Student: A phenylalanine sits on a loop at this site, with lysines close by. What protein is it part of?

Tutor: The target is LigD, the ATP-dependent DNA ligase clustered with Ku protein, or possibly one domain of it. The binder is a 94-residue minibinder. All the structures here are models, so every effect on binding is a prediction, not a measurement.

Student: Here are the sequences.

Target: MLEKYRKKRDFKETPEPAPGNSKKDLDKPIFVIQKHDASTLHYDFRLEIDGVLKSWAVPKEPPSKAGIKRLAIQTEDHPLEYADFEGEIPEGHYGAGKVEIWDKGTFKLKKFEEKEIIFTLDGEKLQGGYVMIKTKFGKEGKGWLLFKKKAE

Starting binder: QAEREMARLVRELAERIVENAPPISPDEPVILAGFFSFDGREIMLVFQRNPDEGGRFDFYLFDERGRPMQPPYPEIYEILKRAAERLQERLARQ

The two are predicted to dock like this:
């Protein structure tokens, strides 16, 4: 489940957490959005699903209003311990740059299917209904669109 | 040599994306994407437009791991910028 995360990291030379046996409140799954100020600024959008952080790289600020569909490229699953990570990944390592939490909170998962994820965020910045839809443009289905649902 | 080869691959892919793009809705977000292989690694090229954010085509490269990457050579940036401009021109002529 976390093999790609371990393969992509050198835990002796970066401050990133190794996977562990975290106990989490399964009735209150978390989300986190981490701003990654690297050579290419992006946001890492992560949802706690099935004991891991399902993760997407979003090249622009996640949407706070309807009408904007953000490109989101799925990346490897991350351990739950990563949700609280802030710090600097040194130059010379994959993903070098500063990581800070941009938003965090809980969410309610409404639908989790191969090509569609529907959820409600309860964060400090982002609240309300959201959709992620898988597109055809990503090899192995890594390309998604992330957007806020219109209010009814 | 590496720069020239990448420029050829990027130009070919970007041209294909521009030529094969379906009619572009002025009122809806759109994504156009493709892949090329360079130096044994797959790179994804994406052009995206959101009308509610000024309506310009942005472009992105993503590495195999899904993270955004900078064009490694200035010529690549210029090729992608030109392709985005062509998409914008095509939208204006519809």
């Amino acid at each position: 489940m976390l093999e790609k995360y371990r393969k992509k990291r050198d835990f002796k030379e970066t401050p990133e957490p190794a996977p562990g046996n975290s106990k989490k409140d399964l009735d209150k799954p978390i989300f986190v959005i981490q701003k990654h100020d690297a050579s290419t600024l992006h946001y890492d959008f992560r949802l706690e699903i099935d004991g891991v952080l399902k993760s997407w790289a979003v090249p622009k600020e996640p949407p706070s209003k309807a009408g904007i569909k953000r490109l989101a490229i799925q990346t490897e699953d991350h351990p739950l311990e990563y949700a609280d990570f802030e710090g600097e990944i040194p130059e010379g390592h994959y993903g070098a740059g500063k990581v800070e939490i941009w938003d965090k909170g809980t969410f309610k998962l409404k639908k989790f299917e191969e090509k569609e994820i529907i959820f409600t965020l309860d964060g400090e910045k982002l609240q309300g209904g959201y959709v992620m839809i898988k597109t055809k443009f990503g090899k192995e289905g890594k390309g998604w669109l992330l957007f806020k649902k219109k209010a009814e | 040599q590496a720069e020239r080869e990448m420029a050829r691959l990027v130009r070919e892919l970007a041209e294909r994306i521009v030529e094969n793009a379906p009619p572009i809705s002025p009122d809806e977000p759109v994504i156009l994407a493709g892949f090329f292989s360079f130096d044994g690694r797959e790179i994804m090229l994406v052009f995206q437009r959101n009308p509610d954010e000024g309506g310009r085509f942005d472009f992105y490269l993503f590495d195999e791991r899904g993270r955004p990457m900078q064009p490694p050579y200035p010529e690549i940036y210029e090729i992608l910028k030109r392709a985005a401009e062509r998409l914008q021109e095509r939208l204006a002529r519809q």

How do they meet?

Tutor: That phenylalanine is the target's F137. Three binder strands cover it and the target's L71, I73 and P59, while binder loops reach the surrounding polar residues. Each step mutates the parent, meaning the best design so far.

Student: Take A33L+E42A+P68Y. On the binder's strands, A33 rests on target F137 and E42 pairs with target K139. Loop residue P68 touches the target's T40 and H42.

Tutor: Predicted binding is sharply reduced, and no reliable bound arrangement emerges. Larger side chains may crowd the interface just as a salt bridge disappears, but the effects can't be separated.

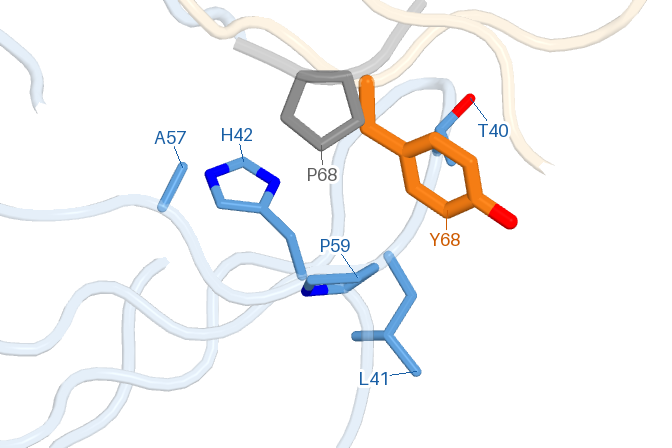
P68Y near target T40, H42, A57 and P59, with the old side chain gray, the new one orange and target residues blue. Here and below, any dashes link polar atoms that lie close in one sampled model; the text follows the consensus of the predictions, so the two can differ.

Student: What about F62Y+E64D? F62, on the third strand, lies against target P59, L71 and I73, and the backbone of loop residue E64 hydrogen-bonds to target K142.

Tutor: Predicted affinity falls. Y62 loses target P59, D64 only grazes K142, and the binder's F35 and E42 lose interactions with target K139, though its R67 gains a hydrogen bond to target Y94. A hydroxyl may suit that greasy patch poorly, but either mutation could be responsible.

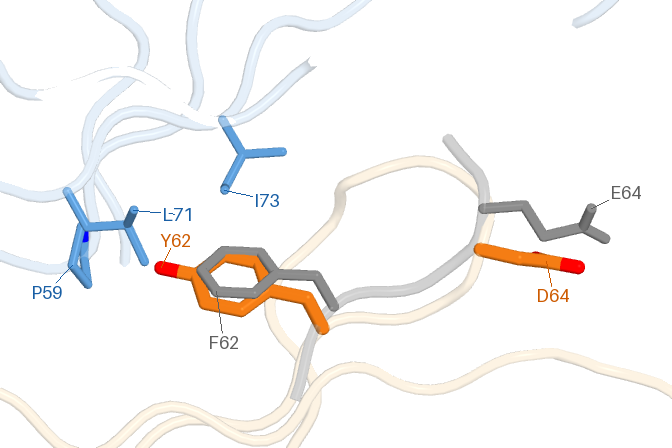
F62Y+E64D with target P59, L71 and I73.

Student: And D52E? This loop aspartate just brushes the target's A66, G67 and I68.

Tutor: Predicted binding is essentially unchanged. The longer side chain settles against target G67, and binder Y60 picks up target L71, apparently to little benefit.

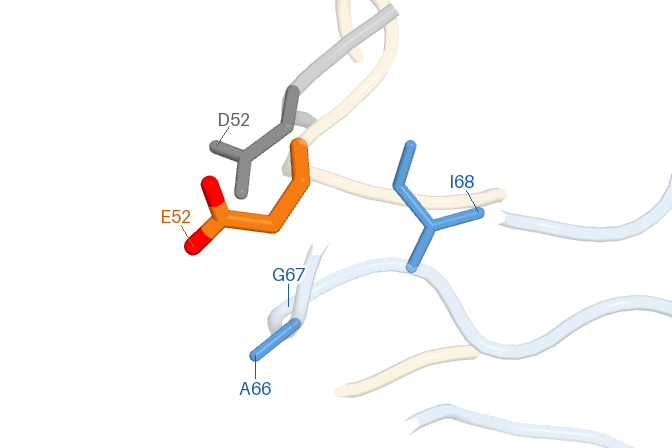
D52E beside target A66, G67 and I68.

Student: How does E53Q+R67D+P68G fare? All are in loops. E53 touches target I68 and forms a salt bridge with target R70, R67 lies on target Y94 near the like-charged R9, and P68 meets target T40 and H42.

Tutor: Predicted affinity falls steeply, with no trustworthy model of the complex. Losing a charge pair could matter, as could loosening a loop with glycine, but no single mutation can be blamed.

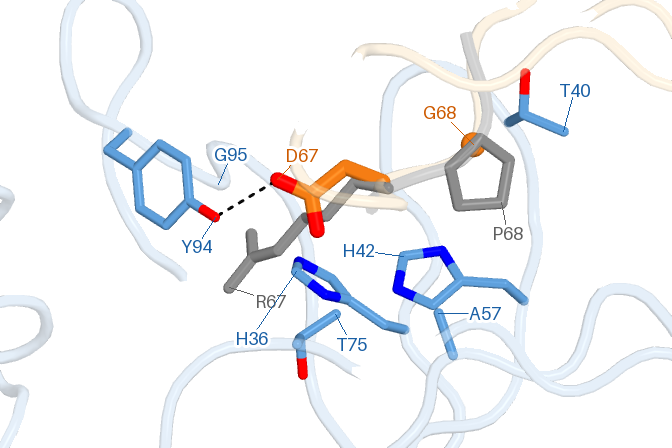
R67D+P68G among target residues including T40, H42 and Y94.

Student: Consider Q48E+R56E. On the second strand, Q48 hydrogen-bonds to the backbone of target K69. R56 has no lasting target contact.

Tutor: This leaves predicted binding about the same. E48 bonds to the backbone of target L71 instead, and E56 stays uninvolved. Binder E42 loses its salt bridge to target K139 and sits near the like-charged target E140, while binder F35 leaves K139 and I31 gains target L71. These shifts may roughly cancel.

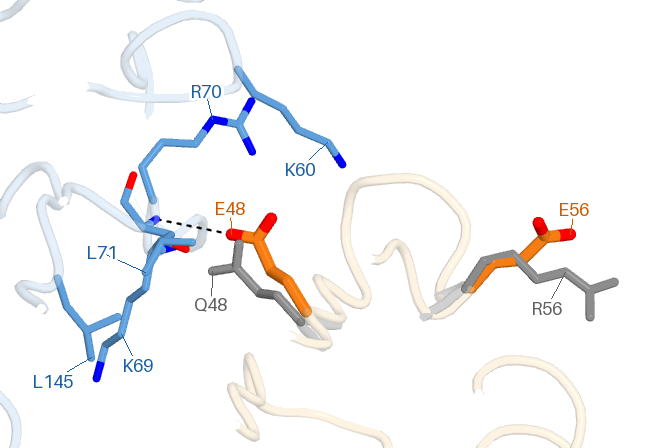
Q48E+R56E with target K60, K69, R70, L71 and L145.

Student: What does E64K do, reversing the charge where the binder's backbone bonds to target K142?

Tutor: Predicted affinity holds about level. The bond survives, presumably because it doesn't use the side chain. Binder Q48 and Y60 gain contact with target L71, and the bridge from binder E42 to target K139 again lapses, so it seems dispensable.

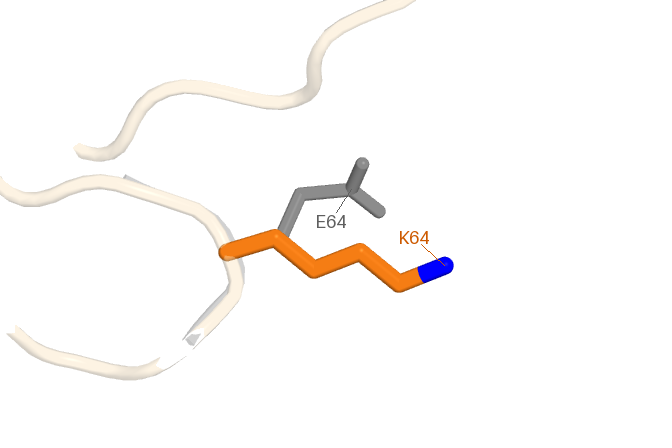
E64K, with no target residue near enough to be drawn.

Student: Now A33S+R67Q. A33, on the first strand, touches target F137, and R67 sits against target Y94 near target R9.

Tutor: Predicted binding is improved, and this becomes the parent. S33 keeps the contact with F137 and hydrogen-bonds to its backbone. Q67 bonds to target H42, and the like-charge clash is gone. Binder I31 and Q48 also gain target L71, and V46 gains F137. A small hydrogen-bond donor and relief of repulsion could both help, but their shares are unknown.

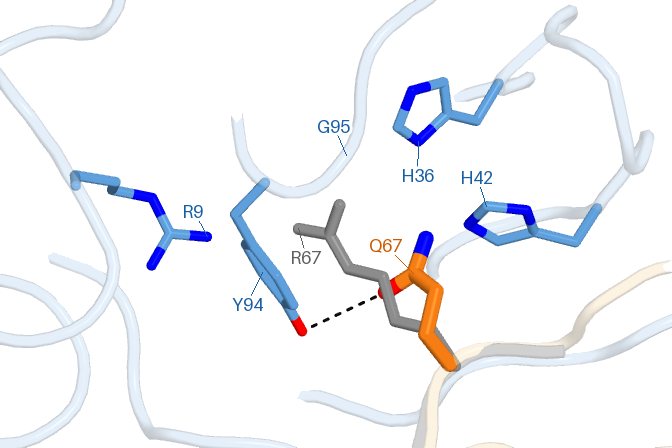
R67Q with target R9, H36, H42, Y94 and G95.

Student: What happens with I31V? That first-strand isoleucine nestles against target L71, F137 and L145.

Tutor: Predicted affinity rises, so V31 is carried forward. It touches the same residues, and binder V46 actually loses target F137. The contacts don't explain the gain, though the smaller valine may fit more easily.

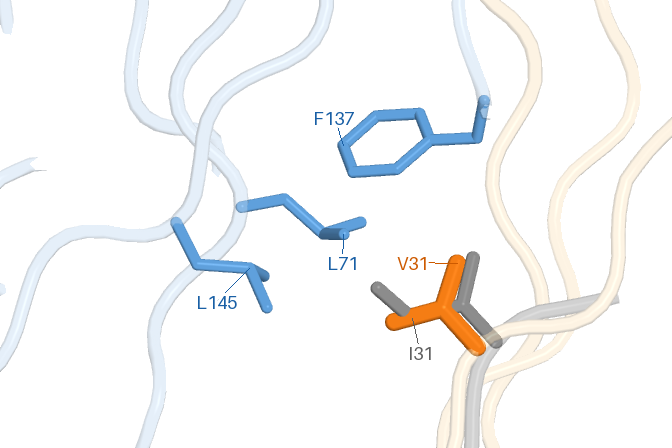
I31V against target L71, F137 and L145.

Student: What about D52E on this parent, where D52 already rests on target G67?

Tutor: Here predicted binding is reduced. E52 touches the same glycine, so the contacts offer no reason. A mutation that is neutral in one background needn't be neutral in another.

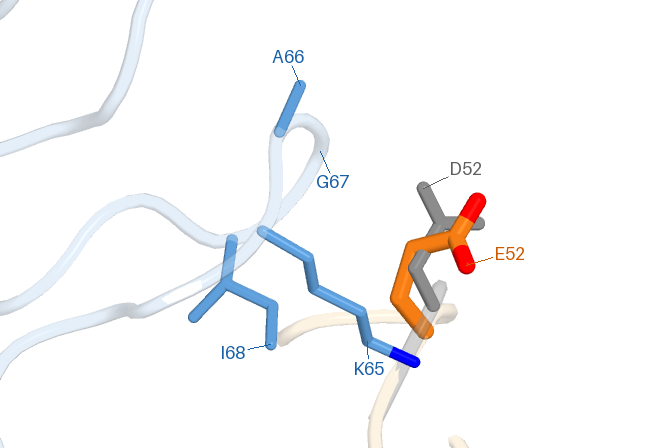
D52E alongside target K65, A66, G67 and I68.

Student: And R65Y? This loop arginine lies against the target's Y94 and its helix residue K8.

Tutor: There is a large fall in predicted affinity. Y65 loses both partners and merely skims target T75. Arginine's long, flexible chain probably reaches along them in a way that a rigid ring can't.

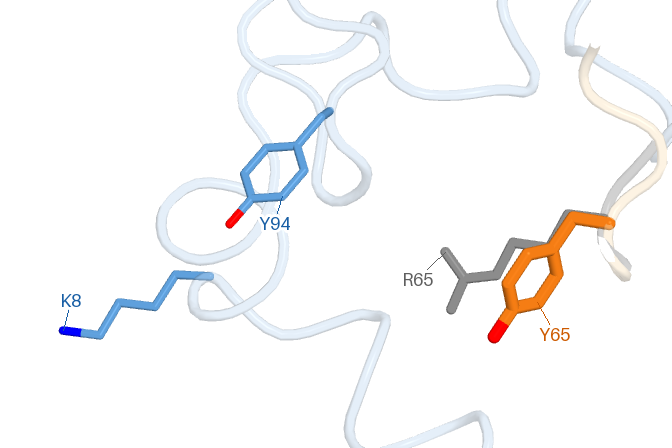
R65Y with target K8 and Y94.

Student: Take E42D+Q48P+Q70V. E42 pairs with target K139, and Q48 touches target L71 and bonds to the backbone of target K69. Loop residue Q70 rests on target T40 and bonds to it through its own backbone.

Tutor: Predicted binding is greatly reduced. D42 and P48 lose steady contact with the target, and binder P68 leaves target P59. V70 keeps its bond and touches target S39 and T40. Suspicion falls on the strand mutations, since aspartate has less reach and proline disrupts sheets, but neither is isolated.

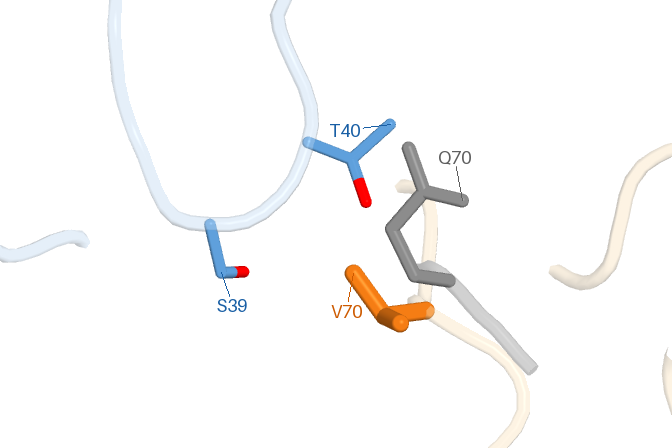
Q70V next to target S39 and T40.

Student: What does E53K give? E53 still touches target I68 and pairs with target R70.

Tutor: Predicted affinity falls a long way, and the models offer no dependable placement. Lysine probably turns attraction to R70 into repulsion. That fits the earlier step containing E53Q, which also removes this negative charge.

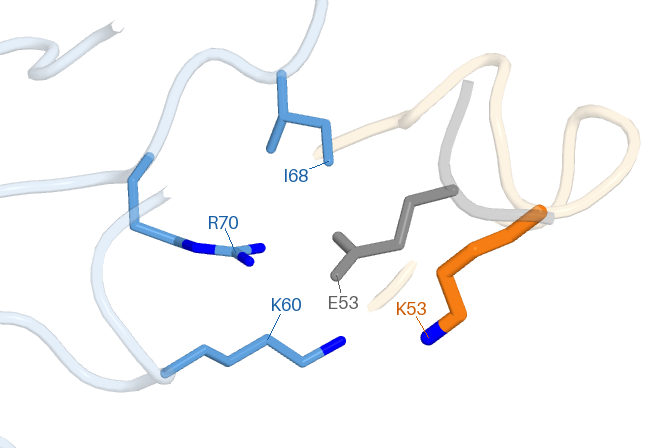
E53K, laid onto the parent's pose, with target K60, I68 and R70.

Student: How about F35W, on the first strand, where F35 covers target G138 and K139?

Tutor: Predicted binding is reduced. W35 keeps only K139. Despite added hydrogen bonds from binder S33 and E64, the binder's V31, E53 and Y60 lose target L71, I68 and K60 respectively, and its R65 nears the like-charged target R9. The bigger ring may nudge the whole binder out of place.

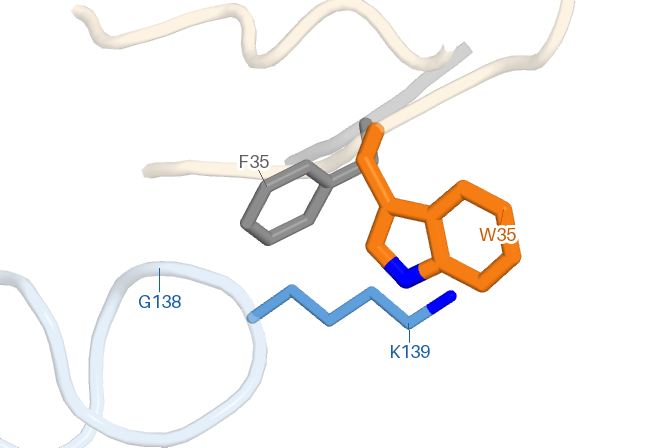
F35W beside target G138 and K139.

Student: And N50K? This loop asparagine touches target I68 and hydrogen-bonds to the backbone of target K69.

Tutor: The step brings a steep fall in predicted affinity. K50 loses both interactions and lands near target K60, another positive charge. Binder D52 and E53 lose their contacts too, including the bridge to target R70. N50 likely holds this loop in position.

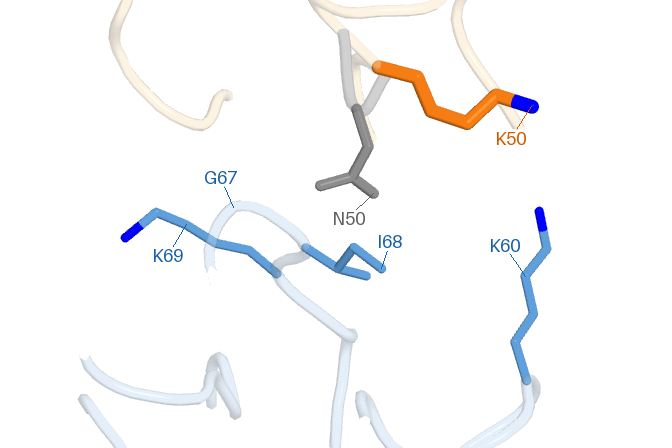
N50K with target K60, G67, I68 and K69.

Student: What about P26V+P29H+Q70A, all in loops? P26 has no regular target contact, P29 touches target K69, and Q70 touches and bonds to target T40.

Tutor: Predicted binding is improved, making this the parent. H29 keeps K69 and also reaches target L145. A70 retains the backbone bond, V26 stays clear of the target, and binder P68 loses T40. The histidine's extra reach is a plausible cause, though it isn't tested alone.

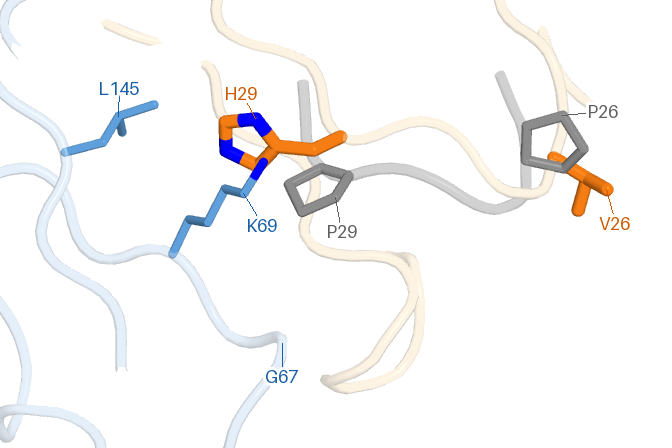
P29H+P26V with target G67, K69 and L145.

Student: Which design is best overall?

Tutor: That one, carrying P26V+P29H+I31V+A33S+R67Q+Q70A. Its predicted binding is greatly improved over the start, and its interface is modelled with confidence.

Final binder: QAEREMARLVRELAERIVENAPPISVDEHVVLSGFFSFDGREIMLVFQRNPDEGGRFDFYLFDERGQPMAPPYPEIYEILKRAAERLQERLARQ

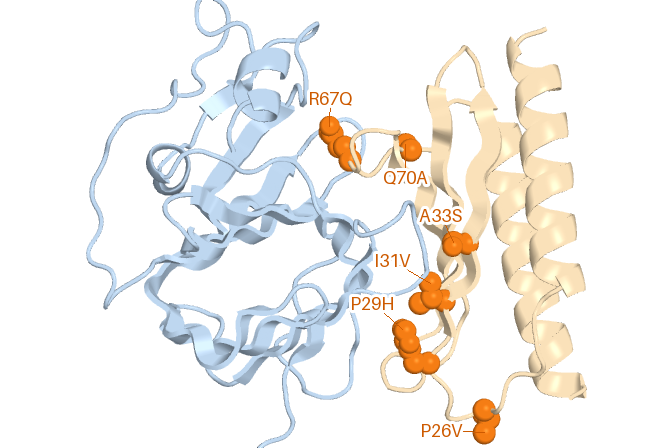
The final complex, with the target pale blue, the binder pale orange and side chains that differ from the start as orange spheres.

Student: So what does this target want from a binder?

Tutor: The predictions favor a snug, mostly nonpolar strand surface, with the binder's V31, M44, V46, Y60 and F62 covering the target's P59, L71, I73 and F137. They prefer phenylalanine to tryptophan at binder position 35.

Around that core, they favor binder Q48 and N50 bonding to the backbone of target K69, acidic E53 facing target R70, and the long R65 against target K8 and Y94. Binder D58 and E42 pair with target K60 and K139, though the latter bridge seems optional. Binder positions 64 and 70 bond through their backbones and appear tolerant. S33, Q67 and H29 have support only in combinations, and the first two make no steady contact in the final model.

Above all, the predictions argue against lysine at binder positions 50 and 53, near the target's positive charges, and against tyrosine at 65. More tentatively, they discourage proline in the second strand and replacing the binder's P68.